The target was a bacterial GIY-YIG domain-containing protein.

Target sequence: MAYFVYILRTSSNTLYTGQTSNLGRRLKDHKEKSSRSAKYIRYFPSFELVYTETFPSRIGAMRRELQLKRWPKAKKEALISSDLKLLKEL

Starting nanobody, numbered sequentially along the chain: EVQLVESGGGLVQTGGSLRLSCTASGSISFSGFMGWYRQVPGTQYELVAGIFSGDITNYEDSVKGRFTISRDNAKNTLYLQMNSLKPEDTGMYYCAGLFRGRPRLSWGQGTQVTVSS

The two are predicted to dock like this:
Amino acid sequence: MAYFVYILRTSSNTLYTGQTSNLGRRLKDHKEKSSRSAKYIRYFPSFELVYTETFPSRIGAMRRELQLKRWPKAKKEALISSDLKLLKEL
Amino acid sequence: EVQLVESGGGLVQTGGSLRLSCTASGSISFSGFMGWYRQVPGTQYELVAGIFSGDITNYEDSVKGRFTISRDNAKNTLYLQMNSLKPEDTGMYYCAGLFRGRPRLSWGQGTQVTVSS
């Protein structure tokens, strides 16, 4: 079973980091703004998937999610763009 | 720069099948995700099927078991095999992907799928 860490870009150009075992279902929950959607995402008109990583375990995905959530936006942007040089500097 | 061109849409009866294709200009530089989105009339875009790192696939619940995503790296082409089509599958289907060095999804222009009863 695969686990996903993902980053969404909101319509206000902010970033949201999440983890799930079913990315398609999770994105649908966010689109529908259901009670299962993250509170933060529900405040924006729209969002777009801009980054994913896959993991063989939930623990690995949870650790990565926590790590990414602590990063400032500039560091996440470097990750999204695959700018490894800038990423190391930040 | 990546350009995505979809084809294979059309009109089909309930229970029928279609195969969508999406050809990328240049080499496919898989950066963690390529997939198919759809917009059913009156709705927002939704991810229908995705292919991820390690060839891991993920499907929206309503299409699971009926749709199959695949790719052919030699042809720089992503496919969506759609079987057992229902009128509810009617919509505009878009190829989209994440490519190295780009901060947003790259999108195709879309191909119309219409499923008649």

All structures and binding outcomes here were computed, and none was tested experimentally.

## Candidate 1

Tyrosine in place of the nanobody's Ile56, leucine in place of Pro103 and tyrosine in place of Leu105 gave a candidate far inferior to the starting design by the score. No reliable pose emerged. Ile56 in CDR2 had packed against target Ala2, Phe4 and Thr54, while the backbones of CDR3 residues 103 and 105 had hydrogen-bonded to target Arg9 and Glu48. The bulky rings may have fitted poorly.

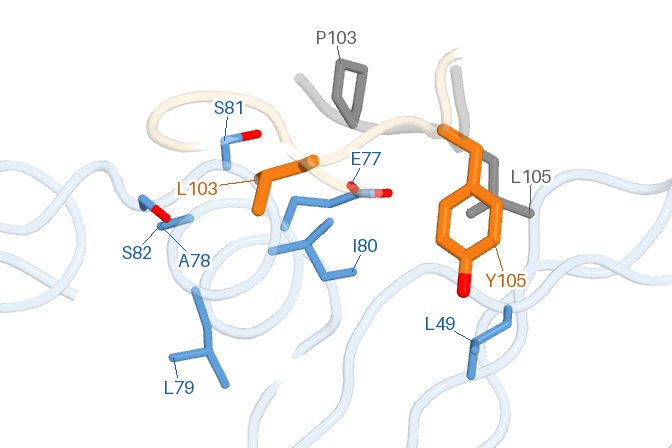
Tyr105 and Leu103 are laid onto the earlier pose near target Leu49 and Glu77 through Ser82, with old side chains gray, new ones orange and target residues blue. Dashes in these pictures mark polar contacts in a single prediction; a bond that most other predictions lack is treated as absent in the text.

## Candidate 2

With valine in place of Gly32 and tyrosine in place of Phe52, a much weaker binder was expected. The CDR1 glycine's backbone had hydrogen-bonded to target Thr52, and the CDR2 phenylalanine had rested on target Phe4, Leu23 and Thr52. Restricting the backbone or burying a hydroxyl could explain why the model became uncertain.

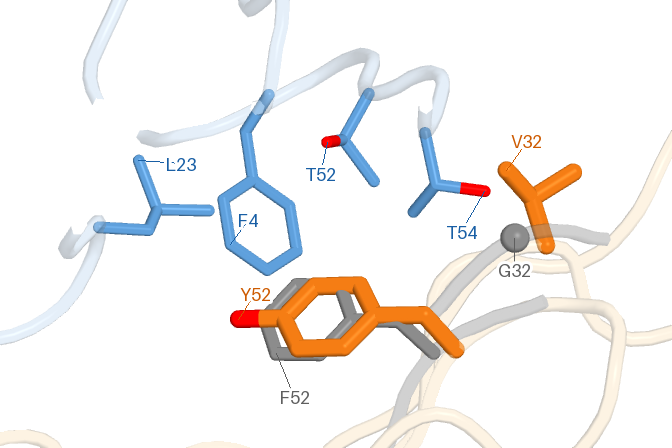
Tyr52 and Val32 appear with target Phe4, Leu23, Thr52 and Thr54.

## Candidate 3

Histidine in place of Tyr59 and tryptophan in place of Leu105 proved far inferior by the score, with no dependable pose. Tyr59 had only grazed target Asn22, whereas Leu105 had lain against target Glu48. A second failure involving an aromatic at 105 suggested limited room there, though neither was tested alone.

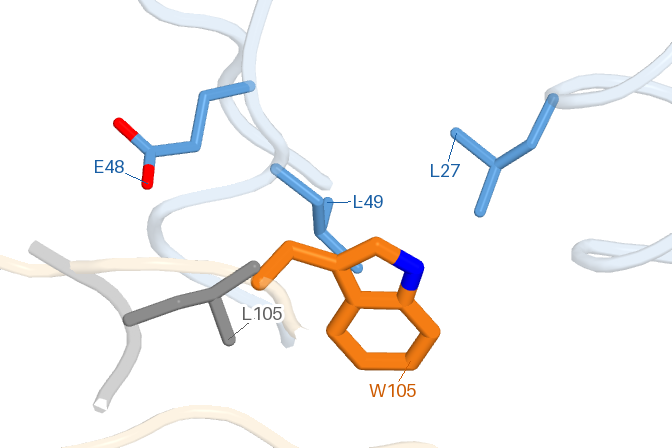
Trp105 is shown with target Leu27, Glu48 and Leu49.

## Candidate 4

This candidate carried glutamine in place of Leu98 and valine in place of Arg104, and was expected to bind far more weakly. It could not be docked convincingly. The CDR3 mutations removed a leucine that had covered target strand residues Val50 and Tyr51, and an arginine that had formed a salt bridge with target Glu48.

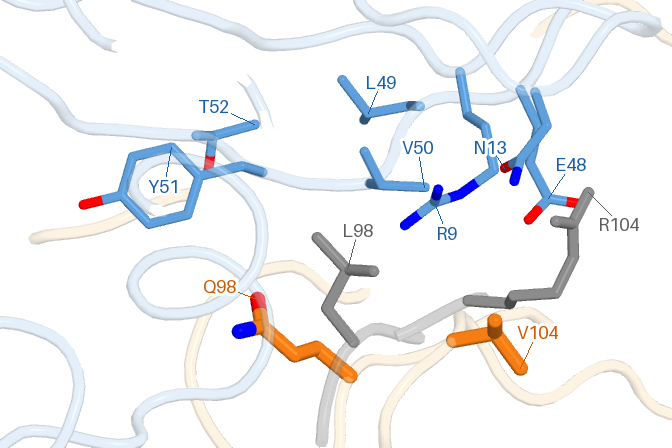
Gln98 and Val104 are overlaid on the earlier pose beside target Arg9, Glu48, Val50 and Tyr51.

## Candidate 5

Isoleucine in place of Arg102, asparagine in place of Pro103 and leucine in place of Arg104 left the design far inferior by the score. The binding position became unclear. Arg102 had merely brushed target Ile80 and Ser81, but losing both arginines stripped positive charge from CDR3, including the partner of target Glu48.

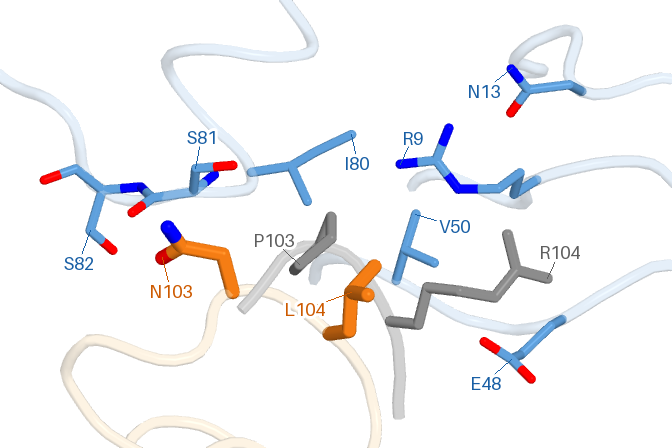
Asn103 and Leu104 are superimposed on the earlier pose near target Arg9, Glu48 and Ile80.

## Candidate 6

Glutamine in place of Tyr59 and threonine in place of Arg100 came out about level by the score, so the starting design remained the incumbent. Gln59 made no lasting target contact, and Thr100 only skimmed target Ser82, where the arginine had packed. Both original side chains appeared dispensable.

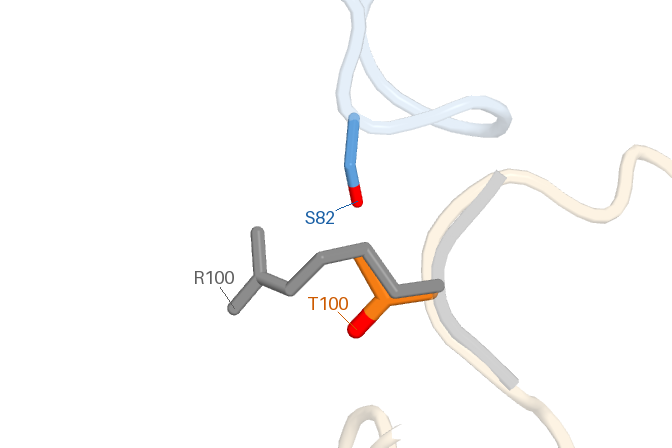
Thr100 is drawn beside target Ser82.

## Candidate 7

Arginine in place of Pro103 was expected to make a stronger binder, and this candidate became the incumbent. The backbone hydrogen bond to target Arg9 survived, and the long cationic side chain reached Glu77 on a target helix. That salt bridge plausibly outweighed the like charge of Arg9 nearby and the loss of binder Arg104's bridge to target Glu48. Binder Ser31 also gained a hydrogen bond to target Ser82.

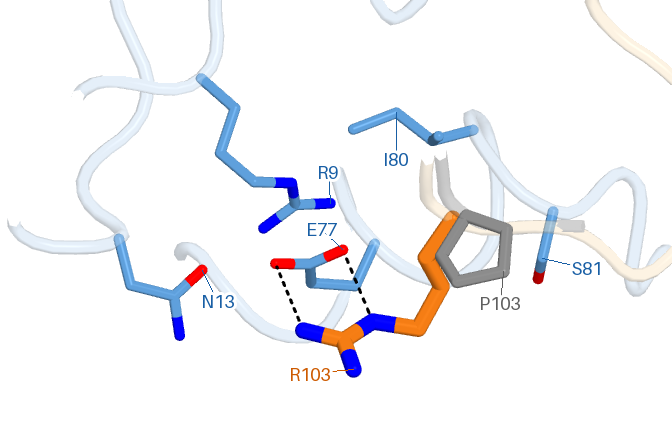
Arg103 is shown with target Arg9, Asn13, Glu77, Ile80 and Ser81.

## Candidate 8

Histidine in place of Phe33 and threonine in place of Leu98 were together superior by the score, and both were carried forward. His33 in CDR1 kept the packing on target Leu49 and added target Thr52, a polar neighbor that may suit imidazole. The shorter Thr98 held target Val50 but let go of Tyr51. Elsewhere, binder Ser53 gained a hydrogen bond to target Thr54, while binder Ser31 and Gly32 lost theirs.

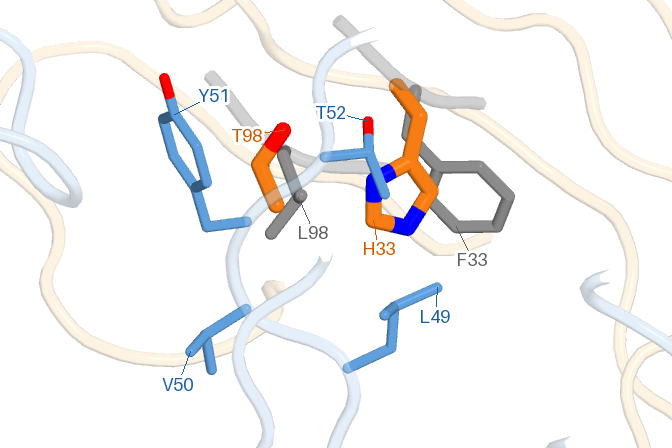
Thr98 and His33 appear with target Leu49 through Thr52.

## Candidate 9

A much weaker binder was predicted with phenylalanine in place of Ser29, threonine in place of His33 and valine in place of Ile56. Phe29 found no stable contact, where serine had brushed target Ile80 and Ser82. Thr33 hydrogen-bonded to target Thr52 but gave up the histidine's packing. Val56 preserved isoleucine's contacts, making the CDR1 mutations the likelier cause.

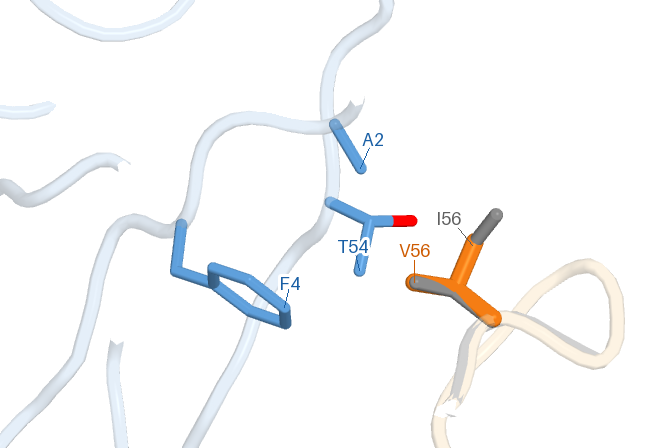
Val56 is drawn with target Ala2, Phe4 and Thr54.

## Candidate 10

By the score, leucine in place of Ser31 and proline in place of Leu105 were far inferior, and no trustworthy complex resulted. Ser31 had packed on target Tyr51. Proline lacks an amide hydrogen and constrains the chain, so it may have disrupted the backbone hydrogen bond from position 105 to target Glu48.

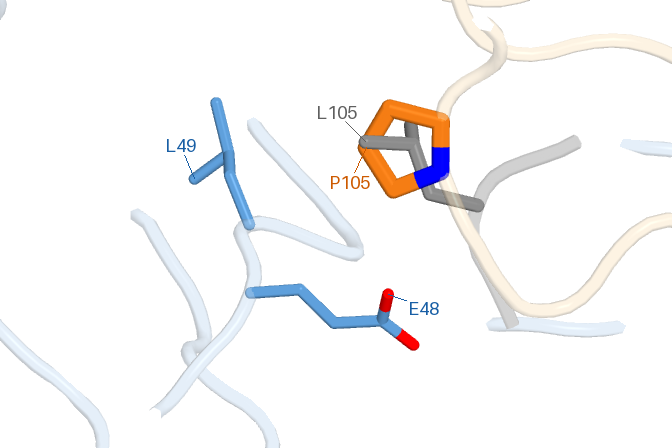
Pro105 is shown beside target Glu48 and Leu49.

## Candidate 11

Glutamine in place of Phe30, leucine in place of His33 and aspartate in place of Gly101 were expected to weaken binding greatly. The pose was unresolved. The backbones at 30 and 101 had hydrogen-bonded to target Ser82 and Ser81, respectively, and His33 had touched target Leu49 and Thr52. Blame could not be apportioned.

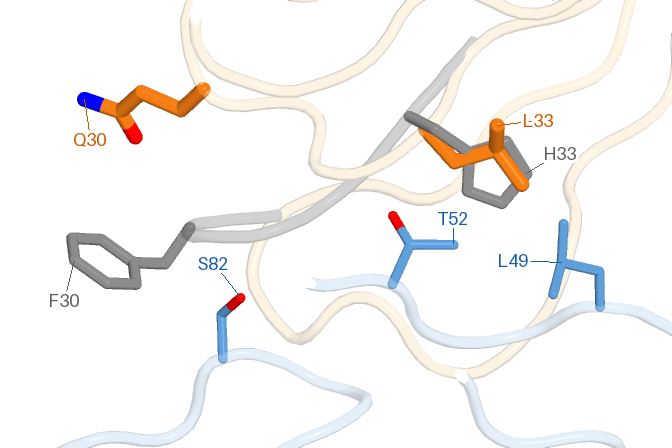
Leu33 and Gln30 are laid onto the earlier pose near target Leu49, Thr52 and Ser82.

## Candidate 12

Next came arginine in place of Asn58, arginine in place of Gly101 and leucine in place of Arg103, a combination far inferior by the score. No credible pose remained. Asn58 in CDR2 had hydrogen-bonded to the backbone of target Gly24, and Gly101 to that of target Ser81. Arginines may have crowded these close approaches, while leucine offered no charge to complement target Glu77.

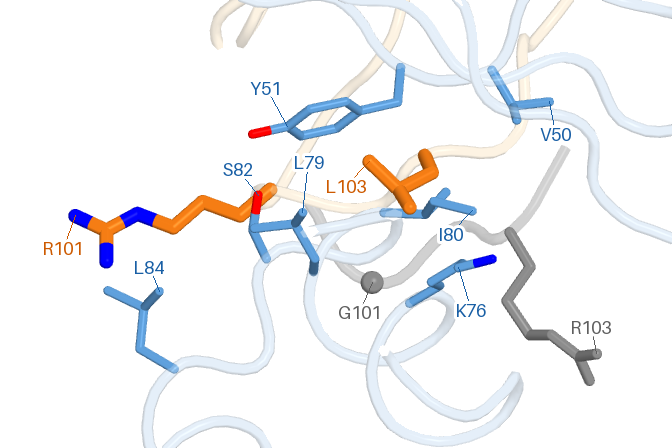
Leu103 and Arg101 are overlaid on the earlier pose near target Lys76, Leu79, Ile80 and Ser82.

## Candidate 13

With glutamate in place of His33 and valine in place of Ile56, the candidate was expected to be a far weaker binder, and its placement was unreliable. Since valine had previously kept the contacts at 56, the likelier problem was a carboxylate against hydrophobic target Leu49.

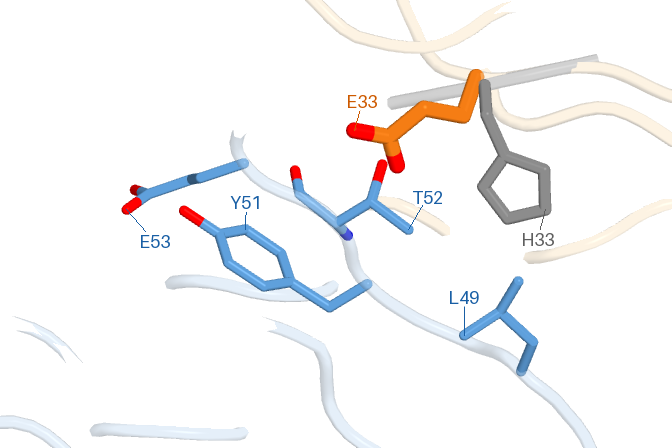
Glu33 is superimposed on the earlier pose beside target Leu49, Tyr51, Thr52 and Glu53.

## Candidate 14

Leucine in place of Thr98, a lone reversion, was far inferior by the score. Like threonine, it packed on target Val50, but it did not recover Tyr51, and binder Leu105 lost its backbone hydrogen bond to target Glu48. In this background, the larger side chain may have shifted CDR3.

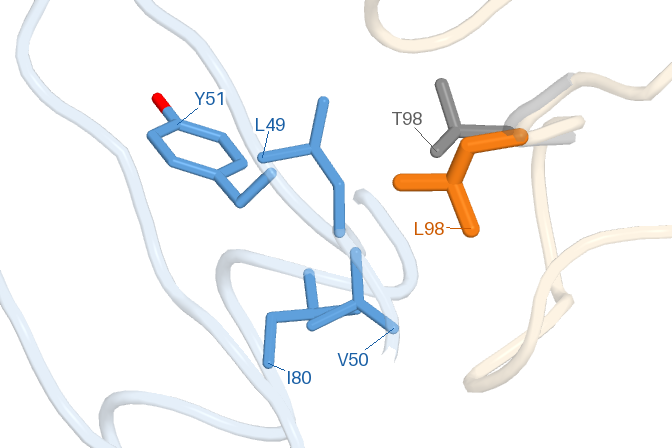
Leu98 appears with target Leu49, Val50, Tyr51 and Ile80.

## Candidate 15

The other reversion, phenylalanine in place of His33, was expected to be a weaker binder. It retained target Leu49 but lost Thr52, suggesting that the smaller, more polar ring better suited this mixed surface.

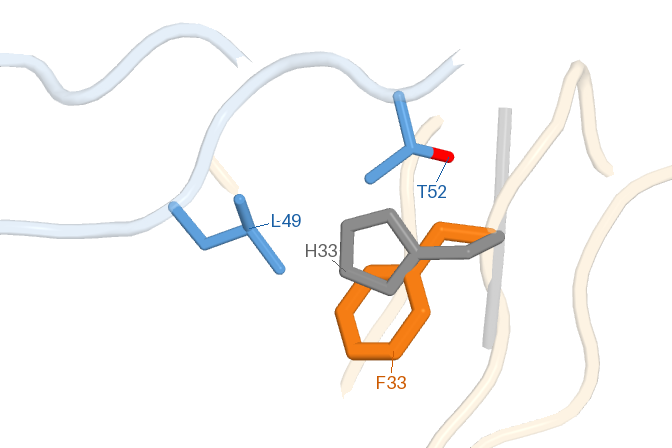
Phe33 is drawn with target Leu49 and Thr52.

## Candidate 16

Serine in place of Phe30, valine in place of Ile56 and leucine in place of Thr98 were superior by the score, giving a new incumbent. Ser30 kept the backbone hydrogen bond to target Ser82, Val56 held target Phe4 and Thr54 without Ala2, and Leu98 covered both target Val50 and Tyr51. Binder Ser31 gained packing and a hydrogen bond at target Thr52, and binder Asn58 bonded to target Asn22, although His33 and framework Leu47 lost their packing.

Leu98 alone had been strongly unfavorable, so its effect depended on context. The smaller residues at 30 and 56 may have let the nanobody settle differently.

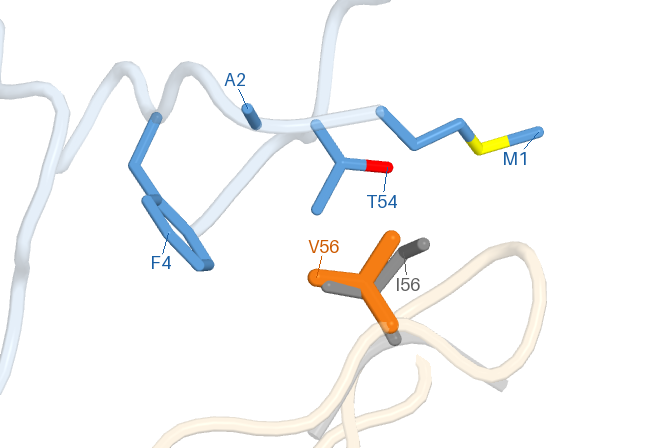
Val56 is shown with target Met1, Ala2, Phe4 and Thr54.

## Candidate 17

Lysine in place of Leu98, alanine in place of Arg102 and lysine in place of Arg103 were inferior by the score. Lys98 traded target Tyr51 for packing and a hydrogen bond at Ile80, and position 102 stayed peripheral. Lys103 kept the positive charge but missed the salt bridge to target Glu77, perhaps lacking arginine's reach. Binder His33 regained contacts, while Ser30 and Ser31 lost their hydrogen bonds.

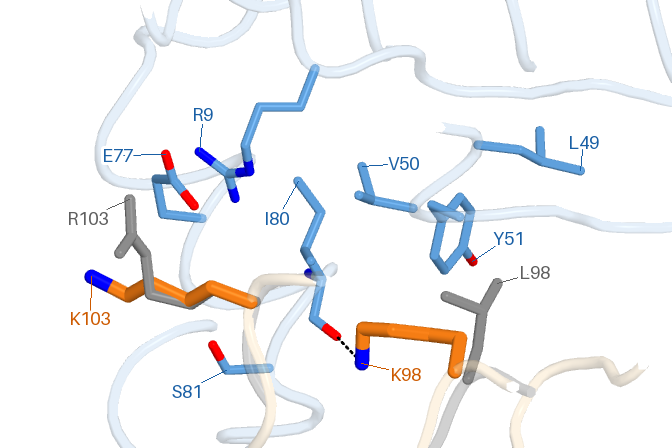
Lys103 and Lys98 appear with target Arg9, Val50, Tyr51, Glu77 and Ile80.

## Candidate 18

Glutamine in place of Ser31 and aspartate in place of Arg104 were expected to yield a much weaker binder. Asp104 turned a like-charge encounter with target Arg9 into a salt bridge, but faced the negative charge of target Glu48. Gln31 left target Thr52 for Ser82, and binder Ser30 lost its bond there. New hydrogen bonds from binder Arg103 and Trp107 apparently did not compensate.

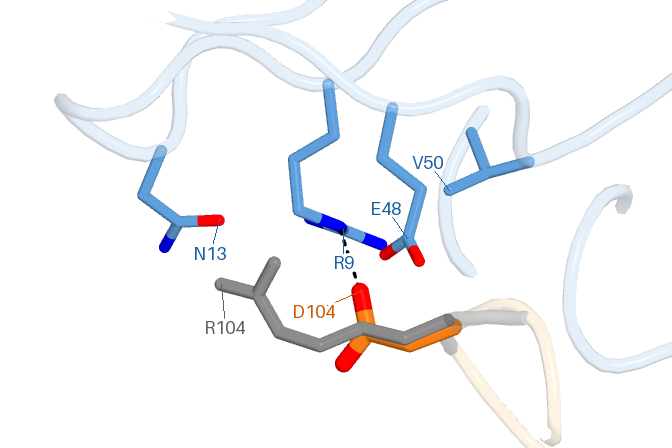
Asp104 is drawn with target Arg9, Asn13, Glu48 and Val50.

## Candidate 19

Serine in place of Gly101 and tyrosine in place of Arg102 were far inferior by the score. Ser101 kept the backbone hydrogen bond with target Ser81, and Tyr102 remained marginal, so local contacts did not explain the drop. Farther away, binder Ser30 and Ser31 lost their hold on target Ser82 and Thr52, although binder Gly32 and Leu47 regained contacts.

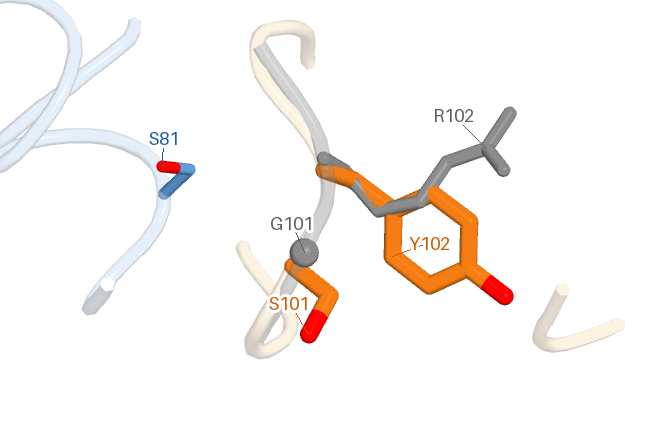
Ser101 and Tyr102 are shown near target Ser81.

## The resulting design

Candidate 16 was the best overall, with a confidently modelled interface and far stronger expected binding than the start. It carried Ser30, His33, Val56 and Arg103, with position 98 back at leucine.

Final sequence: EVQLVESGGGLVQTGGSLRLSCTASGSISSSGHMGWYRQVPGTQYELVAGIFSGDVTNYEDSVKGRFTISRDNAKNTLYLQMNSLKPEDTGMYYCAGLFRGRRRLSWGQGTQVTVSS

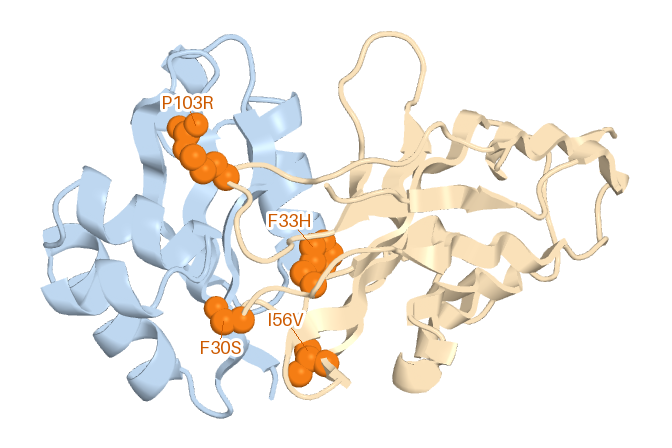
The final complex shows the target in pale blue, the binder in pale orange and side chains differing from the start as orange spheres.

The predictions favored compact hydrophobic coverage of the target's strands: binder Phe52 and Val56 around target Phe4, Leu98 on target Val50 and Tyr51, and Leu105 on target Glu48 and Leu49. Around these, they favored small polar residues at binder positions 30, 31, 53 and 58, hydrogen-bonding to target Ser82, Thr52, Thr54 and Asn22, respectively, and glycine at 101 against target Ser81. Arginine at 103 complemented target Glu77, and binder Asp61 paired with target Arg25. Histidine was preferred at 33, though its packing did not persist in the final model.

Combinations that put aromatics or proline at 105, replaced Gly101 or Arg104, or enlarged Ser31 were all disfavored, although none of those mutations was isolated. Position 98 called for judging each side chain alongside the other mutations present.